The target is a cell entry (Mce) related family protein.

Target sequence: MNDFNKQIVEEFRANEGRVGGMFEGKNVLLLTTIGAKSGAERLSPLVYTRDGDRYVVAASMGGAPKNPAWYHNLVANPKVTLEVGTEKFEATATVIADRAERDRLYAGMVAHAEGFADYEKNTSRLIPIVVLER

Starting binder sequence: NILRGFKFLHETKEGVKVYRKDKGDNVIFIVQDKDGDLYEFELLKIVISKYLKSDKLAIQFILYVYYQLYGEKD

The two are predicted to dock like this:
């Protein structure tokens, strides 16, 4: 794990899931996926929202032009691990294929962090929404 | 030289370097990994405006994006 992510993870775990800096005031979780080729665990800190008992994340990357590695990993292996607050548990990942449902969940991300509304302007790709359920 | 006109912002302990160049309504970041490979990100300033309030936030933002896309290839 690179030193940048290591510092985020250490802060997350020491502060009951709270992270400052670029994450200040946002809900953050730690997502562990299995590398599609290597089988190695890959840990990614992500902003999330809730939709009932489901956790919602977006592969937005600030509007960058391609999907992140964790997205590709969970498409290949949908069994993932989440850390939320002080809890750690297994979850199943589902990429939302229905456009109306995707748009509804993405609007929830926008309500939590308004910058998500602008991220789509910065890229032509449709930003995936992934639901995580325990 | 692809770095022409870029301002150096930061180098991590691992030797990853961050550069910035303003281009009208856009900002261009280059991240250079420890092996010398270059990764370019062109973004609308308005989209990431809150991260452009300081060099510290801009560096955090672009390193986060870089590592999510390239840091753990598989």
């Amino acid at each position: 794990m690179n030193d940048f992510n290591k510092q985020i993870v250490e802060e997350f775990r020491a502060n009951e899931g709270r992270v400052g800096g670029m994450f200040e005031g946002k809900n953050v979780l730690l997502l562990t996926t299995i590398g599609a080729k290597s089988g190695a665990e890959r840990l990614s800190p992500l902003v999330y929202t809730r939709d009932g008992d489901r956790y919602v994340v977006a592969a937005s990357m600030g509007g960058a032009p391609k999907n992140p590695a964790w997205y590709h990993n969970l498409v290949a292996n949908p069994k993932v691990t989440l850390e939320v607050g002080t809890e750690k548990f297994e979850a199943t990942a589902t990429v939302i294929a229905d456009r109306a449902e995707r748009d509804r969940l993405y609007a929830g991300m926008v309500a939590h962090a308004e910058g998500f509304a602008d991220y789509e302007k910065n890229t032509s790709r449709l930003i995936p929404i992934v639901v995580l359920e325990r | 030289n692809i770095l022409r006109g870029f301002k150096f912002l930061h180098e991590t302990k691992e030797g990853v370097k961050v550069y910035r160049k303003d281009k009208g309504d856009n900002v261009i970041f280059i991240v250079q990994d420890k092996d010398g490979d270059l990764y370019e990100f062109e973004l609308l300033k308005i989209v990431i405006s809150k991260y452009l309030k300081s060099d510290k936030l801009a560096i955090q933002f672009i390193l986060y994006v870089y590592y999510q896309l390239y840091g753990e290839k598989d």

All structures and binding effects described here are computed predictions; none has been measured.

## Step 1: p.Leu69Ile

Does p.Leu69Ile give the binder better predicted affinity than the starting design has? No, about equal affinity. In the binder's second helix, either isomer rests against target Met61 and Lys66, suggesting that branching matters little here. The starting sequence remains the working design, which changes only when a replacement improves on it.

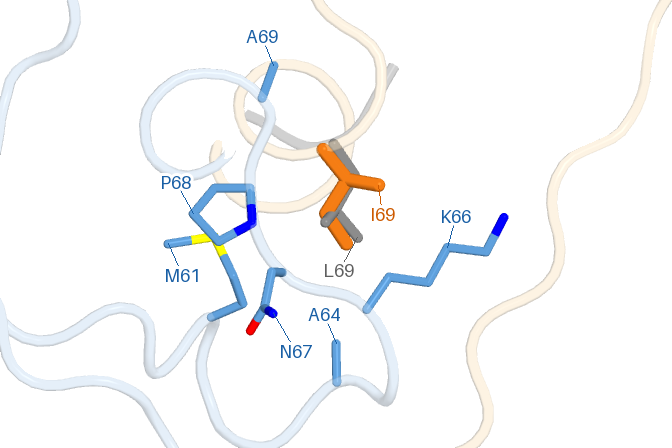
Binder p.Leu69Ile, with the old side chain gray, the new one orange, and target residues including Met61 and Lys66 blue. Throughout, dashed lines are the polar contacts of just the one model drawn; the text follows the consensus of the predictions, so the two can differ.

## Step 2: p.Glu72Trp

True or false: relative to the working design, p.Glu72Trp is predicted to favor binding. False; modelled binding is essentially unaffected. The binder's loop glutamate lies against target Arg42, whereas tryptophan meets target Ala69. The large ring trades one contact for another without evident benefit.

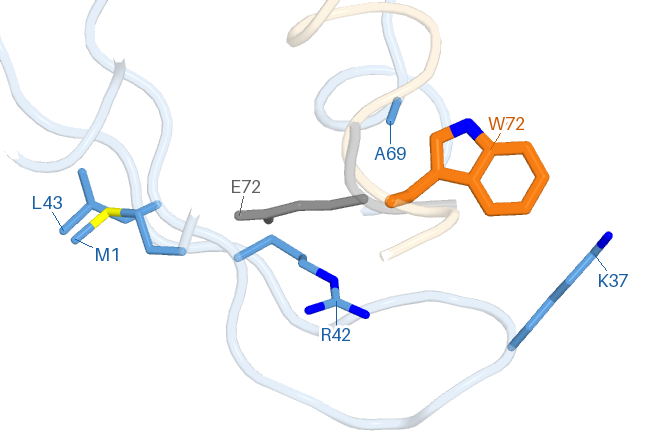
Binder p.Glu72Trp near target Lys37, Arg42 and Ala69.

## Step 3: p.Glu14Asp

Does p.Glu14Asp improve predicted binding, or is it a liability? Neither; it's neutral. Shortening this binder loop residue gives up packing against target Asn2 and Asp3 but preserves a hydrogen bond to the Asp3 backbone. That packing appears dispensable.

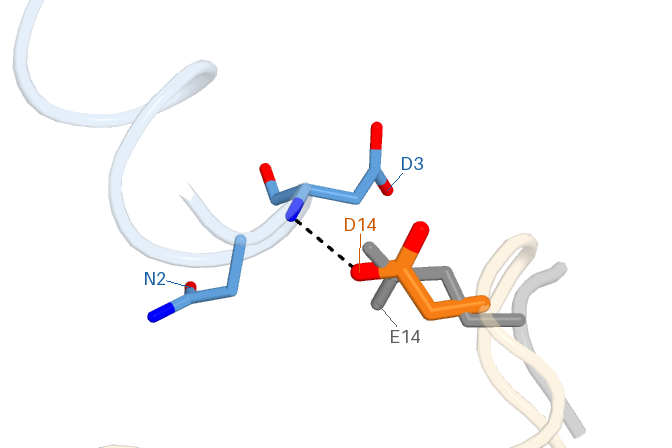
Binder p.Glu14Asp beside target Asn2 and Asp3.

## Step 4: p.Lys50Glu

Does p.Lys50Glu give better computed affinity than the working design has? Yes, better affinity, and it is carried forward. Lys50, in the binder's first helix, holds a positive charge near target Lys26. Glutamate makes no persistent target contact in this model, so relief of repulsion is the likely explanation. Elsewhere, the backbone of binder Glu42 gains a hydrogen bond to target Asn122, and binder Tyr51 leaves target Met22.

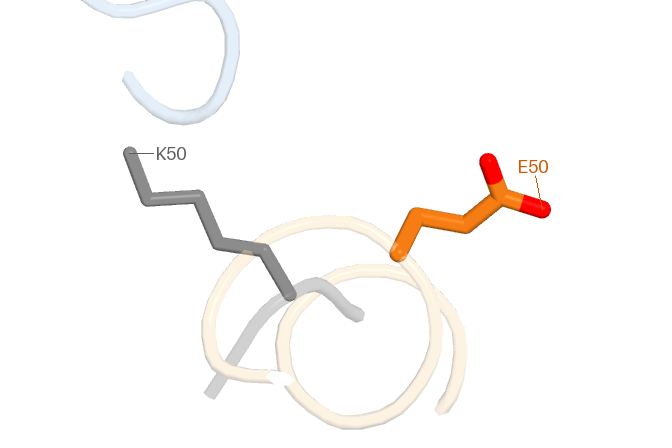
Binder p.Lys50Glu, with the old binder laid onto the new pose and no target residue close enough to draw.

## Step 5: p.Phe61Leu

True or false: p.Phe61Leu would favor binding in the model. False; binding would stay about the same. Phe61, in the binder's second helix, touches target Met22, Gly62 and Tyr119. Leucine loses Gly62 but keeps the others, so a smaller hydrophobic side chain seems sufficient.

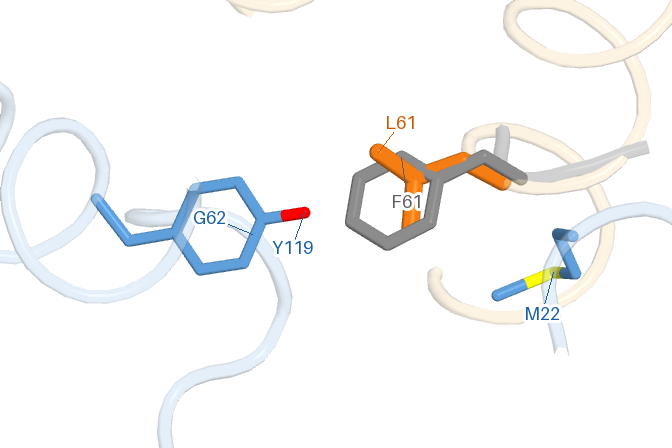
Binder p.Phe61Leu among target Met22, Gly62 and Tyr119.

## Step 6: p.Gln68Met

Is p.Gln68Met expected to improve binding, or to be a liability? Neither; it makes little difference. From the binder's second helix, Gln68 hydrogen-bonds to target Ser44 and the Pro45 backbone while touching Met61. Methionine instead nestles against target Ser44, Met61 and Trp70, and its backbone bonds to Arg42. These contacts may offset the lost amide bonds.

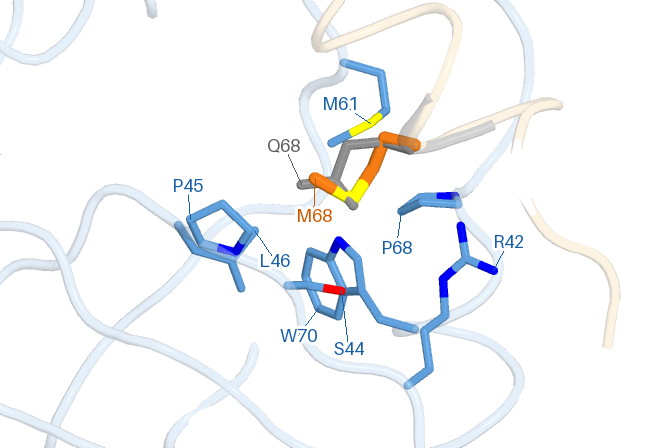
Binder p.Gln68Met with target Arg42, Ser44, Pro45, Met61 and Trp70.

## Step 7: p.Lys73Arg

Does p.Lys73Arg raise predicted affinity above that of the working design? No, the two are about equal. Binder Lys73, in a loop, hydrogen-bonds through its backbone to target Arg42. Arginine keeps the charge but has no lasting target contact, suggesting that this bond contributes little.

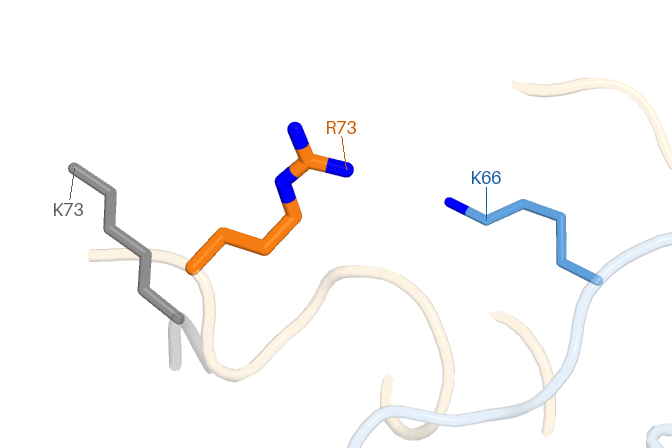
Binder p.Lys73Arg near target Lys66.

## Step 8: p.Tyr51Asn

True or false: compared with the working design, p.Tyr51Asn would favor binding. False; it is predicted to disfavor binding, so tyrosine stays. In the binder's first helix, Tyr51 lies against target Glu114, Gly115 and Asp118 and hydrogen-bonds to Asp118. Asparagine only grazes target Met22. It probably lacks the reach and broad surface of the phenol ring, though neighboring contacts also shift.

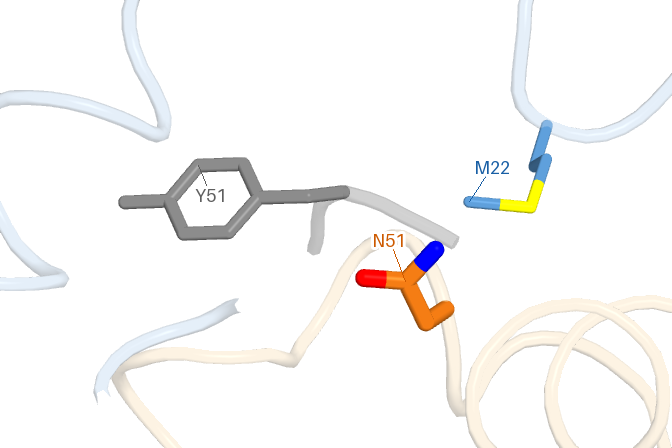
Binder p.Tyr51Asn near target Met22, with the old binder laid onto the new pose.

## Step 9: p.Leu43Phe

Does p.Leu43Phe improve binding, or is it a liability? It improves predicted binding and joins the working design. On the binder's fourth strand, leucine contacts only target Gly62, while phenylalanine also reaches Ala64 and Asn122. A flat ring plausibly suits this target loop, whose small residues leave the backbone accessible. Nearby, target Asn122 gains a hydrogen bond with the backbone of binder Leu44 and packing from binder Val47.

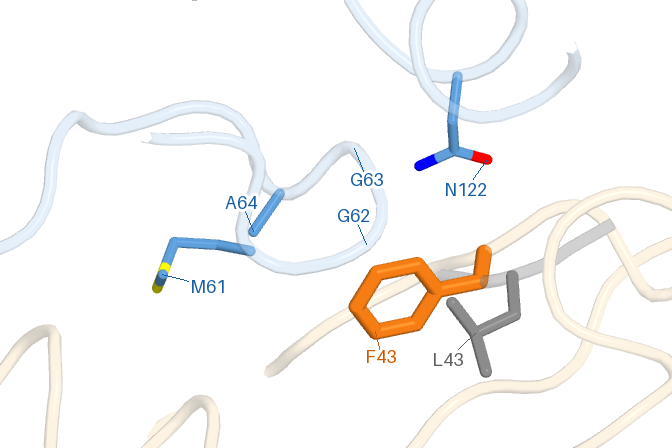
Binder p.Leu43Phe with target Gly62, Gly63, Ala64 and Asn122.

## Step 10: p.Glu14Met

Does p.Glu14Met give better modelled affinity than the new working design has? No, roughly the same affinity. Methionine in this binder loop still touches target Asp3, but loses glutamate's hydrogen bond to that residue's backbone and its contact with target Asn2. An acidic side chain therefore seems unnecessary here.

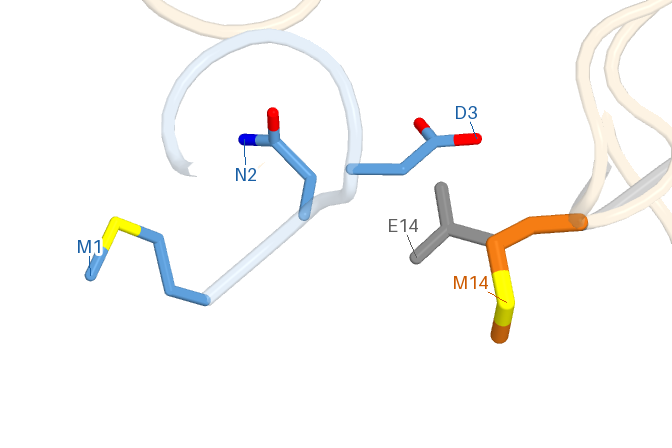
Binder p.Glu14Met beside target Met1, Asn2 and Asp3.

## Step 11: p.Ile46Val

True or false: p.Ile46Val is expected to favor binding. False; predicted binding hardly changes. Either residue in the binder's first helix merely brushes target Asp118, so trimming a carbon removes little interface. Binder Asp74 also loses some contacts, without apparent cost.

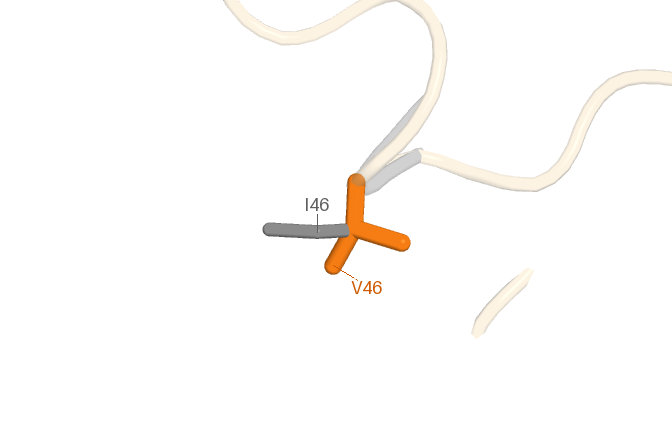
Binder p.Ile46Val, with no target residue close enough to draw.

## Step 12: p.Asp74Tyr

Does p.Asp74Tyr help computed binding, or hinder it? Neither; it's neutral. The binder's terminal aspartate sits against target Gly35, Lys37 and Ser38, hydrogen-bonding to the backbone from Ala36 to Ser38 and to the Ser38 side chain. Tyrosine instead lies against target Ala69 and His72. The new packing may compensate, or bonds at a mobile chain end may be worth little.

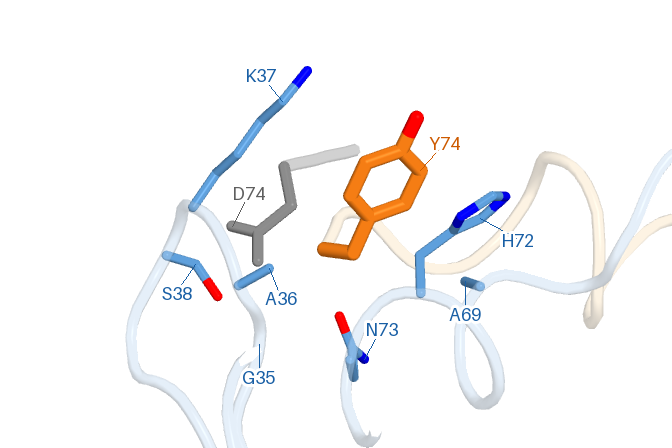
Binder p.Asp74Tyr with target Gly35 through Ser38, Ala69 and His72.

## Step 13: p.Val47His

Does p.Val47His give better predicted affinity than the working design has? No, poorer affinity, and valine is retained. Val47, in the binder's first helix, fits against target Asp118, Tyr119 and Asn122. Histidine exchanges Tyr119 for target Lys121 and hydrogen-bonds to Asn122. However, binder Phe43 loses target Gly62 and Ala64, and binder Glu42 loses its backbone bond to Asn122. The larger, polar ring may unsettle this patch by more than new hydrogen bonds here and elsewhere repay.

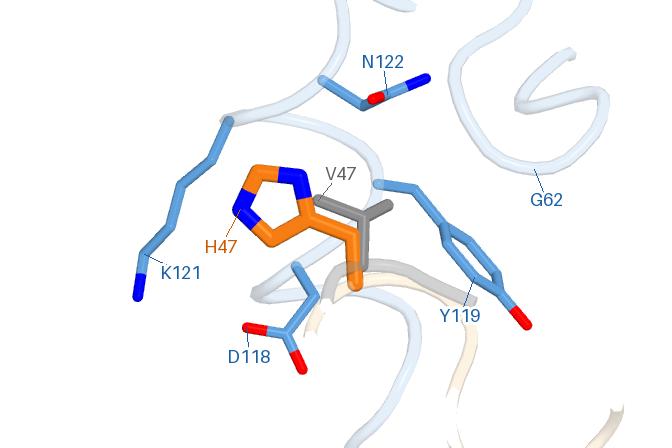
Binder p.Val47His among target Asp118, Tyr119, Lys121 and Asn122.

## Step 14: p.Glu72Asn

True or false: relative to the working design, p.Glu72Asn would favor binding. False; computed binding is about level. The binder's loop glutamate now forms a salt bridge with target Arg42. Asparagine gives up the charge pair but stays against Arg42 and bonds to it through the binder backbone, perhaps making up the difference.

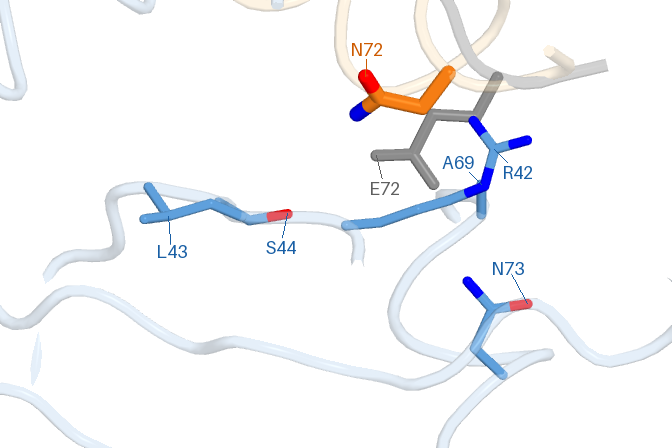
Binder p.Glu72Asn near target Arg42, Ser44 and Ala69.

## Step 15: p.Leu44His

Is p.Leu44His a predicted gain for binding, or a liability? Neither; it's neutral. Both residues hydrogen-bond to target Asn122 through the backbone of the binder's fourth strand, which probably explains why the side chain matters so little.

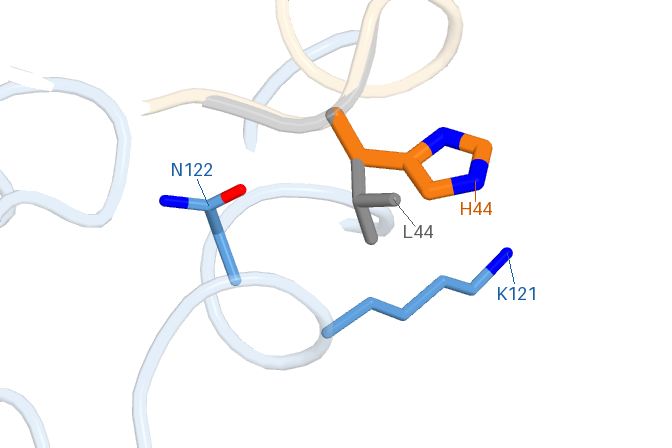
Binder p.Leu44His beside target Lys121 and Asn122.

## Step 16: p.Glu42Tyr

Does p.Glu42Tyr better the working design's expected affinity? No, it roughly matches it. This position on the same binder strand also meets target Asn122 through a backbone hydrogen bond. Tyrosine preserves the bond, and its ring adds no target contact.

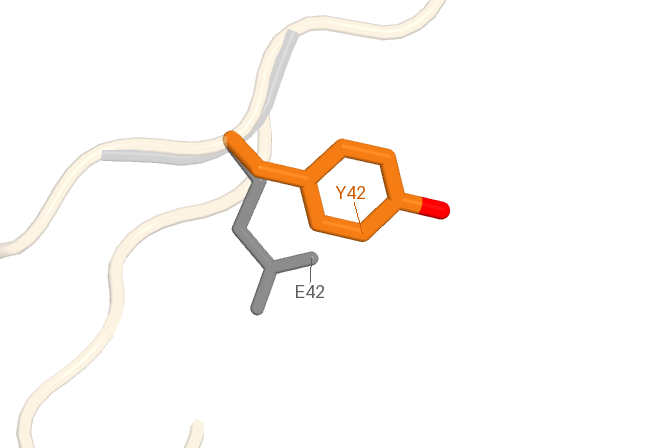
Binder p.Glu42Tyr, with no target residue near enough to show.

## Step 17: p.Glu72Gln

True or false: p.Glu72Gln is predicted to favor binding. False; modelled binding is largely unaffected. Glutamine in this binder loop loses the salt bridge and only skims target Arg42. Together with the asparagine result, this suggests that the charge pair adds little, as is common when water competes for charged groups.

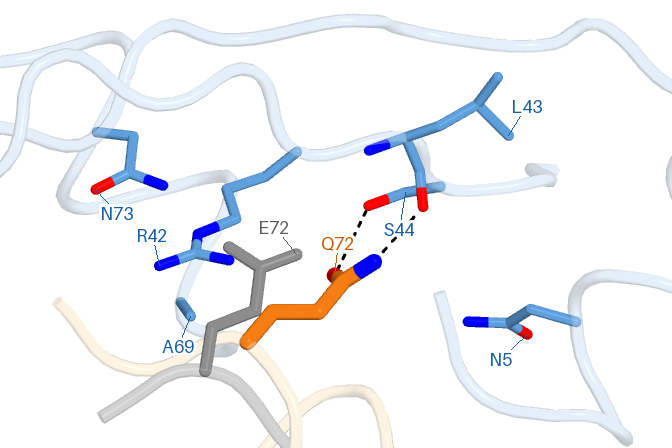
Binder p.Glu72Gln near target Arg42, Ser44 and Asn73.

## The resulting design

The best design overall carries p.Leu43Phe/p.Lys50Glu. It is predicted to bind far better than the starting design, and its interface is modelled with confidence.

Final binder sequence: NILRGFKFLHETKEGVKVYRKDKGDNVIFIVQDKDGDLYEFEFLKIVISEYLKSDKLAIQFILYVYYQLYGEKD

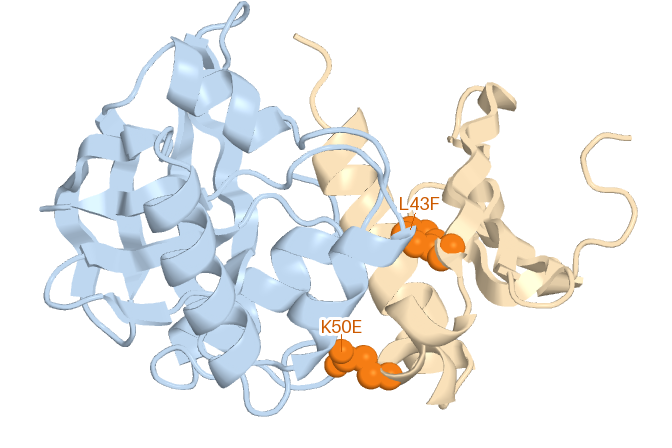
The whole final complex, with the target pale blue, the binder pale orange, and the side chains from p.Leu43Phe/p.Lys50Glu as orange spheres.

## What this target wants from a binder

The predictions favor an aromatic ring at binder position 43, spanning target Gly62, Ala64 and Asn122, and a compact hydrophobic residue such as valine at 47, against target Tyr119. At binder position 50 they favor glutamate, which forms a salt bridge with target Lys26 in the final model. At 51 they favor tyrosine's long, hydrogen-bonding side chain, although its partners vary between models: it ends up against target Met22, bonded to Lys26 and Tyr119.

The binder's second helix supplies much of the remaining interface. Its Gln60, Leu63, Tyr64 and Tyr67 together cover the hydrophobic target patch of Phe4, Met22, Phe23 and Pro45, but their preferences are untested. Binder positions 61 and 69 accept another hydrophobic residue, and 68 accepts glutamine or methionine. The binder's loop positions, and the backbone contacts at 42 and 44, tolerate the replacements tried without gaining from them.

The predictions argue against a positive binder charge near target Lys26, a short polar residue in place of binder Tyr51, and a bulky polar ring in place of binder Val47, even one that adds a hydrogen bond.